The binding site on major sperm protein from Trichuris posed a problem of mixed chemistry. Its strands and loops carried many lysines and arginines, interspersed with acidic residues, nonpolar side chains and exposed backbone. A binder had to cover the greasy parts of this surface without stripping water from charged groups and leaving them unpartnered.

The target sequence was: MTTPLEPLDVTPTELTYENDYSMNQLRKLILSNPSKDMFVVFKIKLSHRDLYQVTPSMGLISPAGKMTVDIVLRPFNWTANAAEKNRILIQALNVEEKPADLKEVFDQGQMPLDLKINVTLPPPAGN

The starting design, a minibinder of 77 residues, was: EEEEEFDFDFFFDKANYSKAILARIDARLRELERLAARGGSYRYARAYRYYRRLREYYRERYRRFEELFDLLFYDAD

Predicted complex (target, then binder):
Amino acid sequence: MTTPLEPLDVTPTELTYENDYSMNQLRKLILSNPSKDMFVVFKIKLSHRDLYQVTPSMGLISPAGKMTVDIVLRPFNWTANAAEKNRILIQALNVEEKPADLKEVFDQGQMPLDLKINVTLPPPAGN
Amino acid sequence: EEEEEFDFDFFFDKANYSKAILARIDARLRELERLAARGGSYRYARAYRYYRRLREYYRERYRRFEELFDLLFYDAD
Repeated sequence: MTTPLEPLDVTPTELTYENDYSMNQLRKLILSNPSKDMFVVFKIKLSHRDLYQVTPSMGLISPAGKMTVDIVLRPFNWTANAAEKNRILIQALNVEEKPADLKEVFDQGQMPLDLKINVTLPPPAGN
Repeated sequence: EEEEEFDFDFFFDKANYSKAILARIDARLRELERLAARGGSYRYARAYRYYRRLREYYRERYRRFEELFDLLFYDAD
């Protein structure tokens, strides 16, 4: 049995940052709408909100379209606890026409596609 | 008590599995409704009740996973 077409494809499926946490570090996710006739509404959720700036944090992708999401890791004081269990969750829903308010789409009780991106924050070099 | 190991990846996979199963159950229910509308609806009643109960089971499982996701993740705004 093949899985039905998912509302959203995301690449990559995991992120690793450099182990120098003194400056902003950018990683990009490519979000692709595989549907030829439906829109995708997505939103980005974070397990560690204060560590990141995400642009855009919510969006609409036209049929067969793509969008890049910038995931900027802010400078922070690395500890094993702060780096532990770091994940990005992407929620996506198909809609037939362009919605007036993207947030309201997620408030309708529909079951979104959930995609996780595991984030690795390696220990800094030994000083 | 403070050493509870939560395997998020395991539960995440189970949530997606439940959602995939719900999609197939809904498709089967729509098919059974279509067949019943053509006549002989009694022939499909047992299967229809079975799949409706199965749908409720997986809907409840999915809701519980969704609640967990809401506890663990924050909007990125």

All structures and outcomes here were computed, not measured, with each effect on binding judged from a structure prediction model's assessment of the interface.

The binder met the target through two helices and a C-terminal loop. In each round, a script applied one or more mutations to the incumbent, the best design up to that point.

Round 1 tested Phe12→Gly in the binder's first helix, where the phenyl ring had rested against target Asp114, Leu115 and Lys116. The variant scored far below the starting design and was dropped. It could not be placed on the target with confidence, so there were no new contacts to read. Glycine removes the side chain and tends to loosen a helix, and either effect could have contributed.

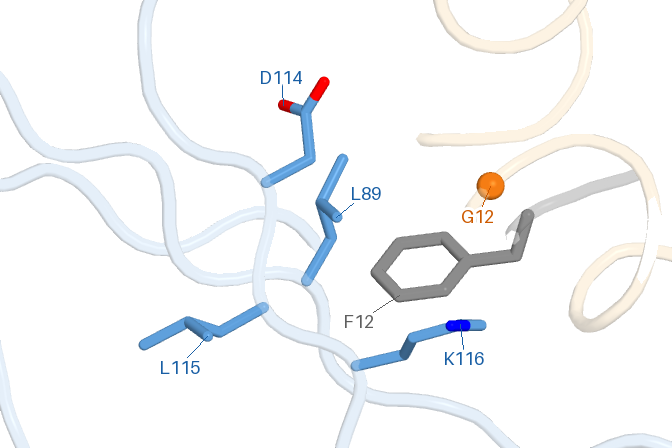
Phe12→Gly is shown with the old side chain in gray, the new residue in orange, and target Leu89, Asp114, Leu115 and Lys116 in blue. Throughout, dashed lines are the polar contacts of just the one model drawn; the discussion ignores those that don't recur across predictions.

Round 2 made Phe73→Tyr in the binder's terminal loop. The original ring lay among target Lys45, Leu46, Ser47, Arg87 and Leu89. Tyrosine underperformed in silico, and phenylalanine stayed. No reliable bound arrangement emerged, but a plausible explanation was that the added hydroxyl found neither room nor a hydrogen-bond partner among the leucines and the aliphatic stems of the basic residues.

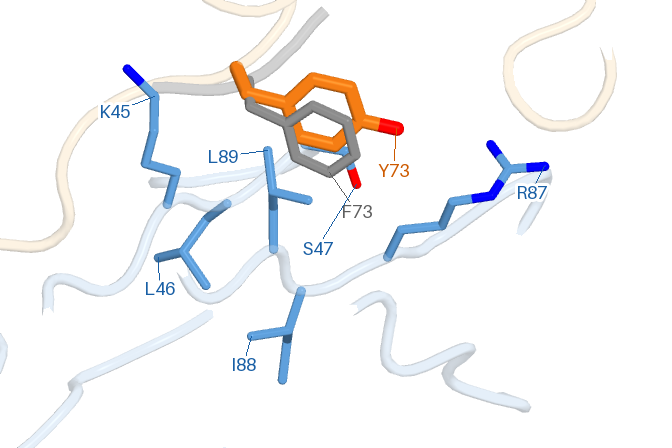
Phe73→Tyr is shown among target Lys45, Leu46, Ser47, Arg87, Ile88 and Leu89.

In round 3 the mutation was Lys19→Arg, in the first helix. The lysine had leaned on target Met111 and hydrogen-bonded to the backbone of Met111 and Pro112. The change was predicted to be advantageous, and this design became the incumbent. Arginine kept the bond to Pro112, formed a salt bridge with target Glu6 and lay against Leu113. Its broad guanidinium group probably helped by reaching a backbone carbonyl and a carboxylate together. Elsewhere, binder Arg59 met target Met111, and binder Glu66 engaged target Gln91 and Pro112.

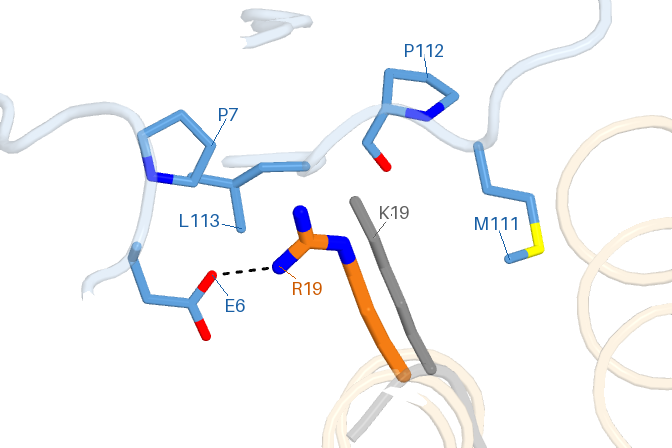
Lys19→Arg appears beside target Glu6, Pro7, Met111, Pro112 and Leu113.

Round 4 tried Phe73→Trp, enlarging the binder ring that sat between target Lys45, Leu46 and Ser47 and the neighboring Arg87 and Leu89. This was computed to be strongly unfavorable, leaving the Arg19 design in place. The model settled on no dependable complex. The indole may have been too large or the wrong shape for the space that held phenylalanine.

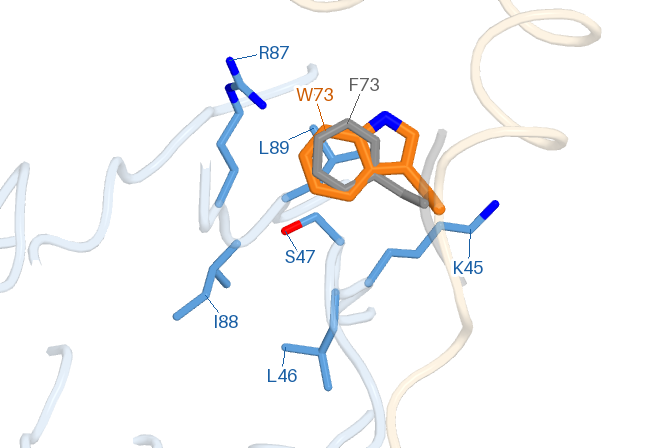
Phe73→Trp is drawn with target Lys45 through Ser47 and Arg87 through Leu89.

Round 5 combined Glu5→Val and Asp75→Tyr. Binder Glu5 had no lasting contact with the target, whereas Asp75, in the terminal loop, formed salt bridges with target Lys43 and Lys45. The pair scored about level with the incumbent and was not kept. Val5 remained unengaged, while Tyr75 lay against target Lys43, Ser57 and Met58 and hydrogen-bonded to Ser57. These contacts may have compensated for the lost charge pairing, although neither mutation was tested alone.

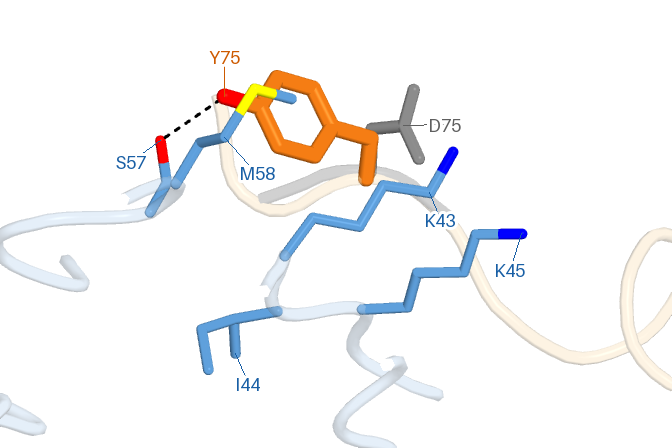
Asp75→Tyr is shown near target Lys43, Ile44, Lys45, Ser57 and Met58.

Phe12→Glu and Asp75→Glu came together in round 6. The first replaced the ring lying over target Asp114, Leu115 and Lys116, and the second lengthened the acid paired with target Lys43 and Lys45. The variant underperformed by a wide margin in silico and was discarded. Its position on the target was uncertain. Suspicion fell mainly on Glu12, which would have traded nonpolar cover for a negative charge near Asp114, but this round could not separate the two mutations.

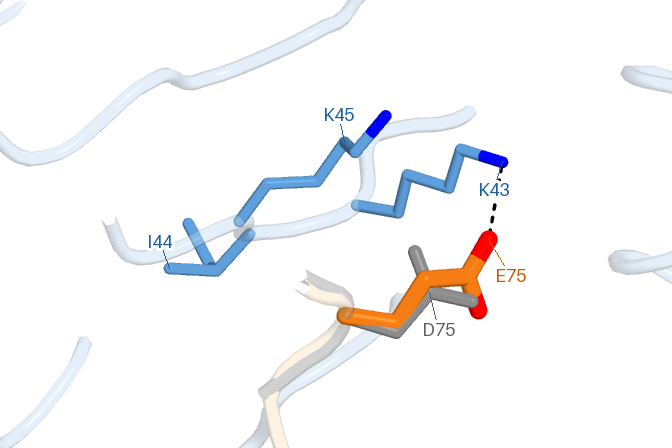
Asp75→Glu appears with target Lys43, Ile44 and Lys45.

Round 7 introduced Ala27→Val at a first-helix position with no persistent target contact. The mutation was predicted to be tolerated, with no clear gain, so alanine was retained. Valine also stayed clear of the target, which probably explained why its extra bulk mattered so little.

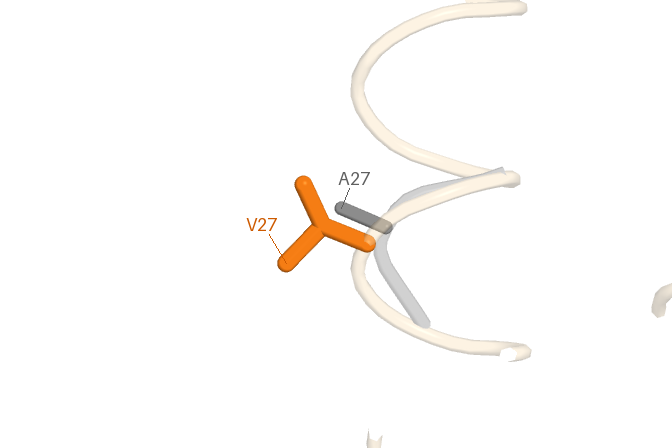
Ala27→Val is shown with the old binder laid onto the new pose and no target residue near enough to draw.

Round 8 paired Phe8→Ile in the first helix with Phe69→Pro in the second. Binder Phe8 had covered target Arg87 and Lys116, and Phe69 had rested on target Asp114. Together they scored below the incumbent, and both phenylalanines remained. Ile8 kept the same partners, while Pro69 met target Lys45, Leu89 and Gln91. Binder Phe12 also shifted from target Leu115 and Lys116 toward Leu89. Proline lacks the backbone hydrogen that normally stitches a helix together and may have distorted this one, though the loss of either aromatic surface could also have been responsible.

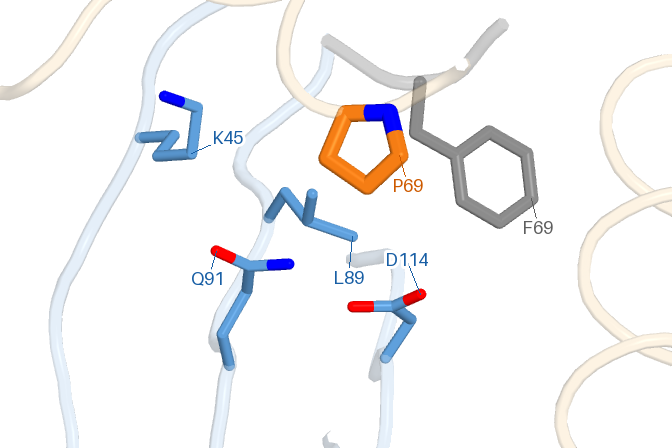
Phe69→Pro is drawn beside target Lys45, Leu89, Gln91 and Asp114.

In round 9, Glu5→Asp shortened a first-helix side chain that had no regular partner on the target. The result was computed to be roughly neutral, and the incumbent stood. Aspartate preserved the charge and likewise formed no lasting contact, consistent with a position outside the working interface.

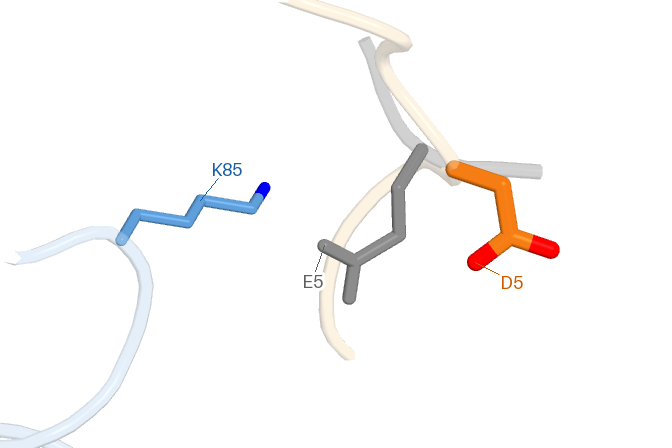
Glu5→Asp is shown with target Lys85.

Round 10 tested Asp9→Phe, where the binder's first-helix aspartate had formed salt bridges with target Arg87 and Lys116. The mutation was predicted to be damaging and was not carried forward. The new ring only grazed Lys116, and neighboring binder Phe8 lost its contact with that lysine. Gains elsewhere, including a hydrogen bond from binder Asn16 to the backbone of target Asp114, apparently did not make up for removing an acid from beside these basic residues.

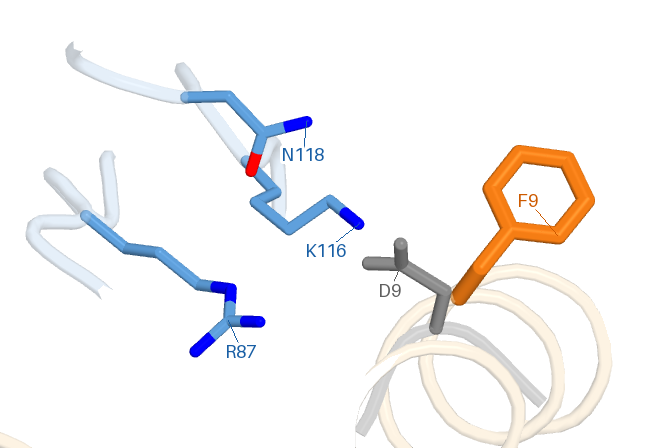
Asp9→Phe appears near target Arg87, Lys116 and Asn118.

Round 11 made Glu1→Tyr at the binder's N-terminus, which had not engaged the target in any consistent way. The variant scored on a par with the incumbent and was set aside. Tyrosine found no stable partner either. The salt bridge between binder Asp75 and target Lys45 disappeared in this model, with no evident cost.

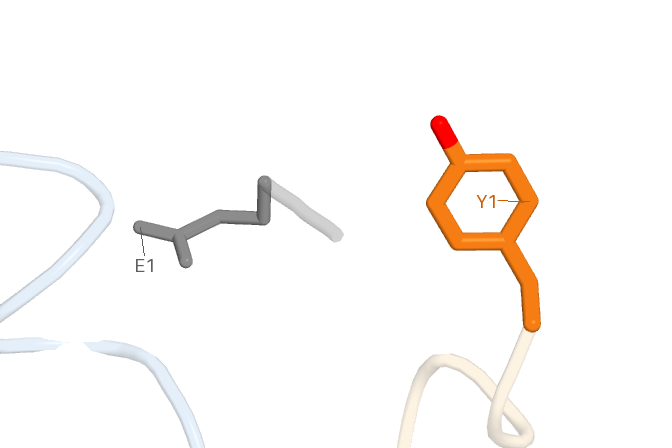
Glu1→Tyr is shown with the old binder superimposed on the new pose and no target residue within drawing range.

Round 12 combined Phe12→Leu with Tyr74→Glu. Binder Phe12 still lay over target Asp114, Leu115 and Lys116, while Tyr74 leaned on target Arg49 and shared a backbone hydrogen bond with Leu46. The pair outperformed the incumbent in silico, and both mutations joined Arg19. Leu12 kept contact with Asp114 and Lys116, suggesting that a sizeable nonpolar side chain could serve here without being aromatic. Glu74 preserved the backbone bond and the contact with Arg49, and the backbone of binder Asp75 gained a hydrogen bond to that arginine. Negative charge beside Arg49 plausibly helped, but the credit belonged to the pair.

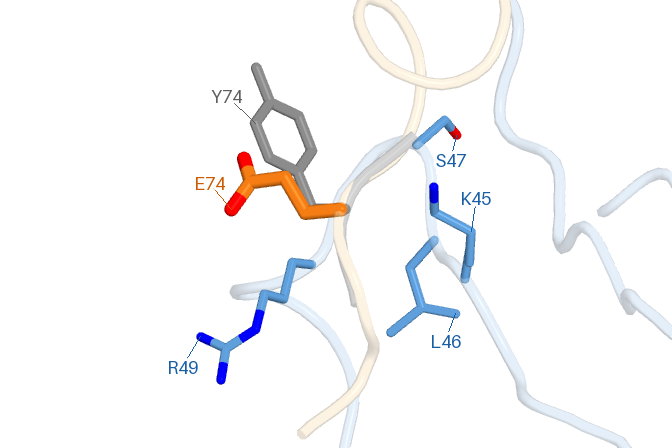
Tyr74→Glu is drawn with target Lys45, Leu46, Ser47 and Arg49.

Round 13 applied Phe73→Trp to this new incumbent, in which the phenyl ring still touched target Lys45, Leu46, Ser47, Arg87 and Leu89. The variant scored far below its parent and was rejected. Once more the model gave no trustworthy placement, so the new neighbor at binder position 74 did not seem to have made tryptophan easier to accommodate.

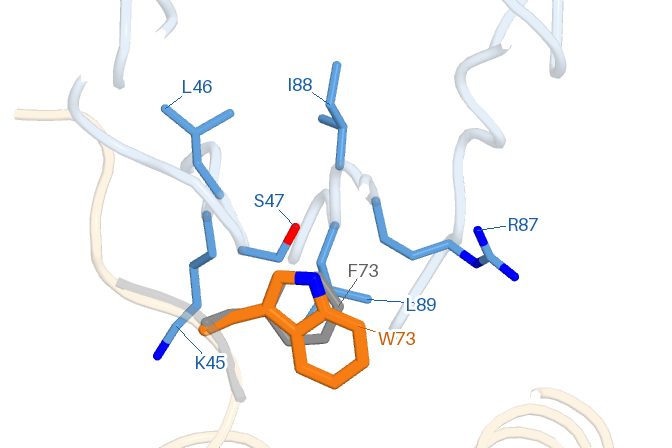
Phe73→Trp appears among target Lys45, Leu46, Ser47, Arg87, Ile88 and Leu89.

Round 14 brought Leu22→Val and Asp75→Glu. Binder Leu22, in the first helix, had touched target Met111. Asp75 had paired with target Lys43 and Lys45 and bonded through its backbone to Arg49. The combination was computed to be favorable and became the incumbent. Val22 still met Met111, which binder Arg19 now touched as well, and Glu75 kept the salt bridge to Lys43 while lying along Lys45. The smaller valine may have let Arg19 settle closer, but these modest changes did not clearly explain the gain or assign it to either mutation. The acceptance of Glu75 did strengthen the case against Glu12 in round 6.

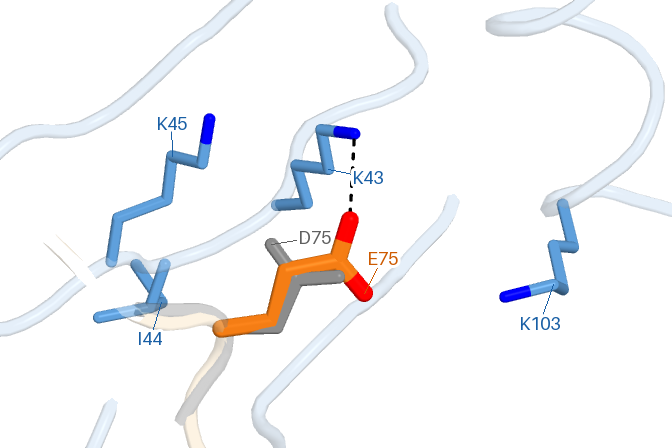
Asp75→Glu is shown beside target Lys43, Ile44, Lys45 and Lys103.

In round 15 the mutations were Asn16→His and Phe73→Leu. Binder Asn16 had hydrogen-bonded from the first helix to the backbone of target Asp114, and Phe73 occupied its usual place against target Lys45, Leu46, Ser47, Arg87 and Leu89. This design underperformed in silico, so neither mutation was adopted. Histidine maintained the backbone bond, but leucine no longer reached Arg87, and binder Phe69 lost touch with Asp114. Incomplete filling at position 73 seemed the likelier cause, although a cost from histidine could not be excluded.

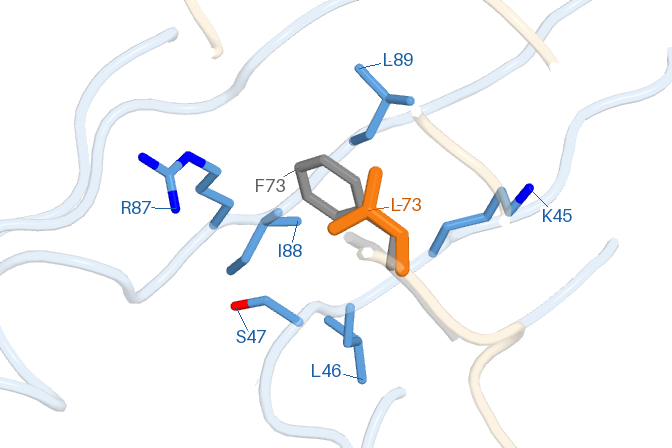
Phe73→Leu is drawn among target Lys45, Leu46, Ser47, Arg87, Ile88 and Leu89.

Round 16 joined Ala23→Leu, at a first-helix position with no sustained target contact, to Phe73→Trp, at the ring bordered by target Lys45, Leu46, Ser47, Arg87 and Leu89. The pair was predicted to be severely damaging, and the incumbent held. Leu23 only brushed target Pro4. Trp73 kept the old ring's partners and added target Ile88, while binder Phe69 reached Leu89. The contacts alone did not explain the loss, but the earlier results with tryptophan by itself pointed to a poor fit for the larger ring.

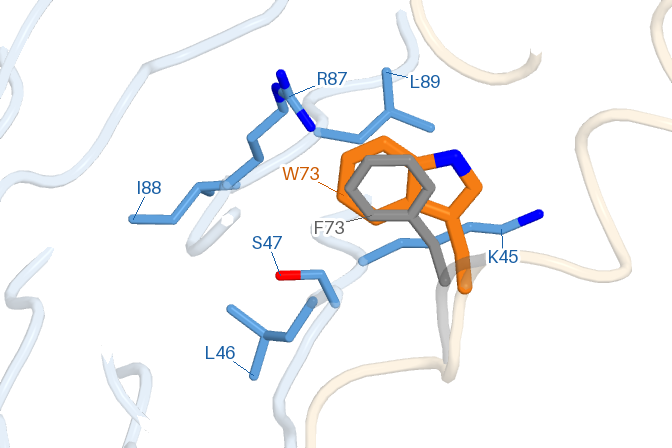
Phe73→Trp is shown against target Lys45 through Ser47 and Arg87 through Leu89.

The best design overall was the one from round 14, which scored far above the start. It carried Phe12→Leu, Lys19→Arg, Leu22→Val, Tyr74→Glu and Asp75→Glu.

Its sequence was: EEEEEFDFDFFLDKANYSRAIVARIDARLRELERLAARGGSYRYARAYRYYRRLREYYRERYRRFEELFDLLFEEAD

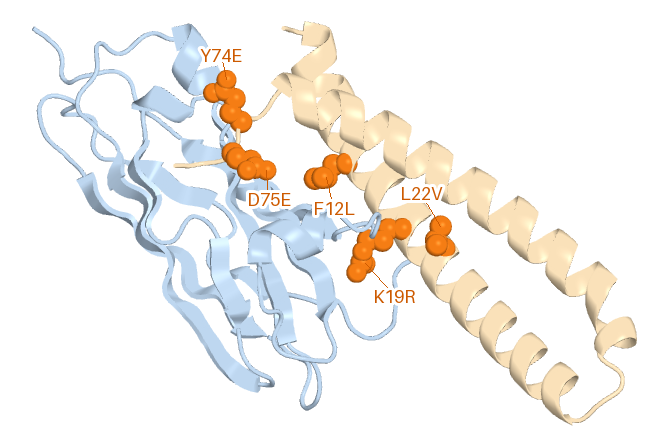
The whole final complex is shown with the target in pale blue, the binder in pale orange, and the side chains that differ from the start as orange spheres.

Taken together, the predictions favored a binder that set well-fitted nonpolar side chains among acids facing the target's basic residues. On the first helix, that meant leucine or phenylalanine at position 12 over target Asp114, aspartate at 9 near target Lys116, and arginine at 19 to reach target Glu6 and the backbone around Met111. Arg19 was the only improvement isolated by a single mutation. Binder Val22 and Tyr62 covered Met111, while binder Phe8 and Phe69 looked worth keeping, though they were only replaced together.

In the terminal loop, the predictions favored phenylalanine at 73 over every alternative tried, followed by an acidic stretch. In the final model, binder Glu74 and Asp77 formed salt bridges with target Arg49, Glu75 paired with target Lys43, and Asp70 reached target Lys45 from the second helix. Position 75 appeared adaptable, accepting tyrosine as well as either acid. The backbone of binder residues 74 and 76 bonded to that of target Leu46 and Ile44, holding the loop along the strand.

The changes to avoid, on these predictions, were glycine and probably an acid at binder position 12, phenylalanine in place of Asp9, and tyrosine or especially tryptophan at 73. Leucine at 73 and proline at 69 were also suspect, on the weaker evidence of paired mutations. Substitutions at binder positions 1, 5 and 27, which lay off the interface, offered no predicted benefit.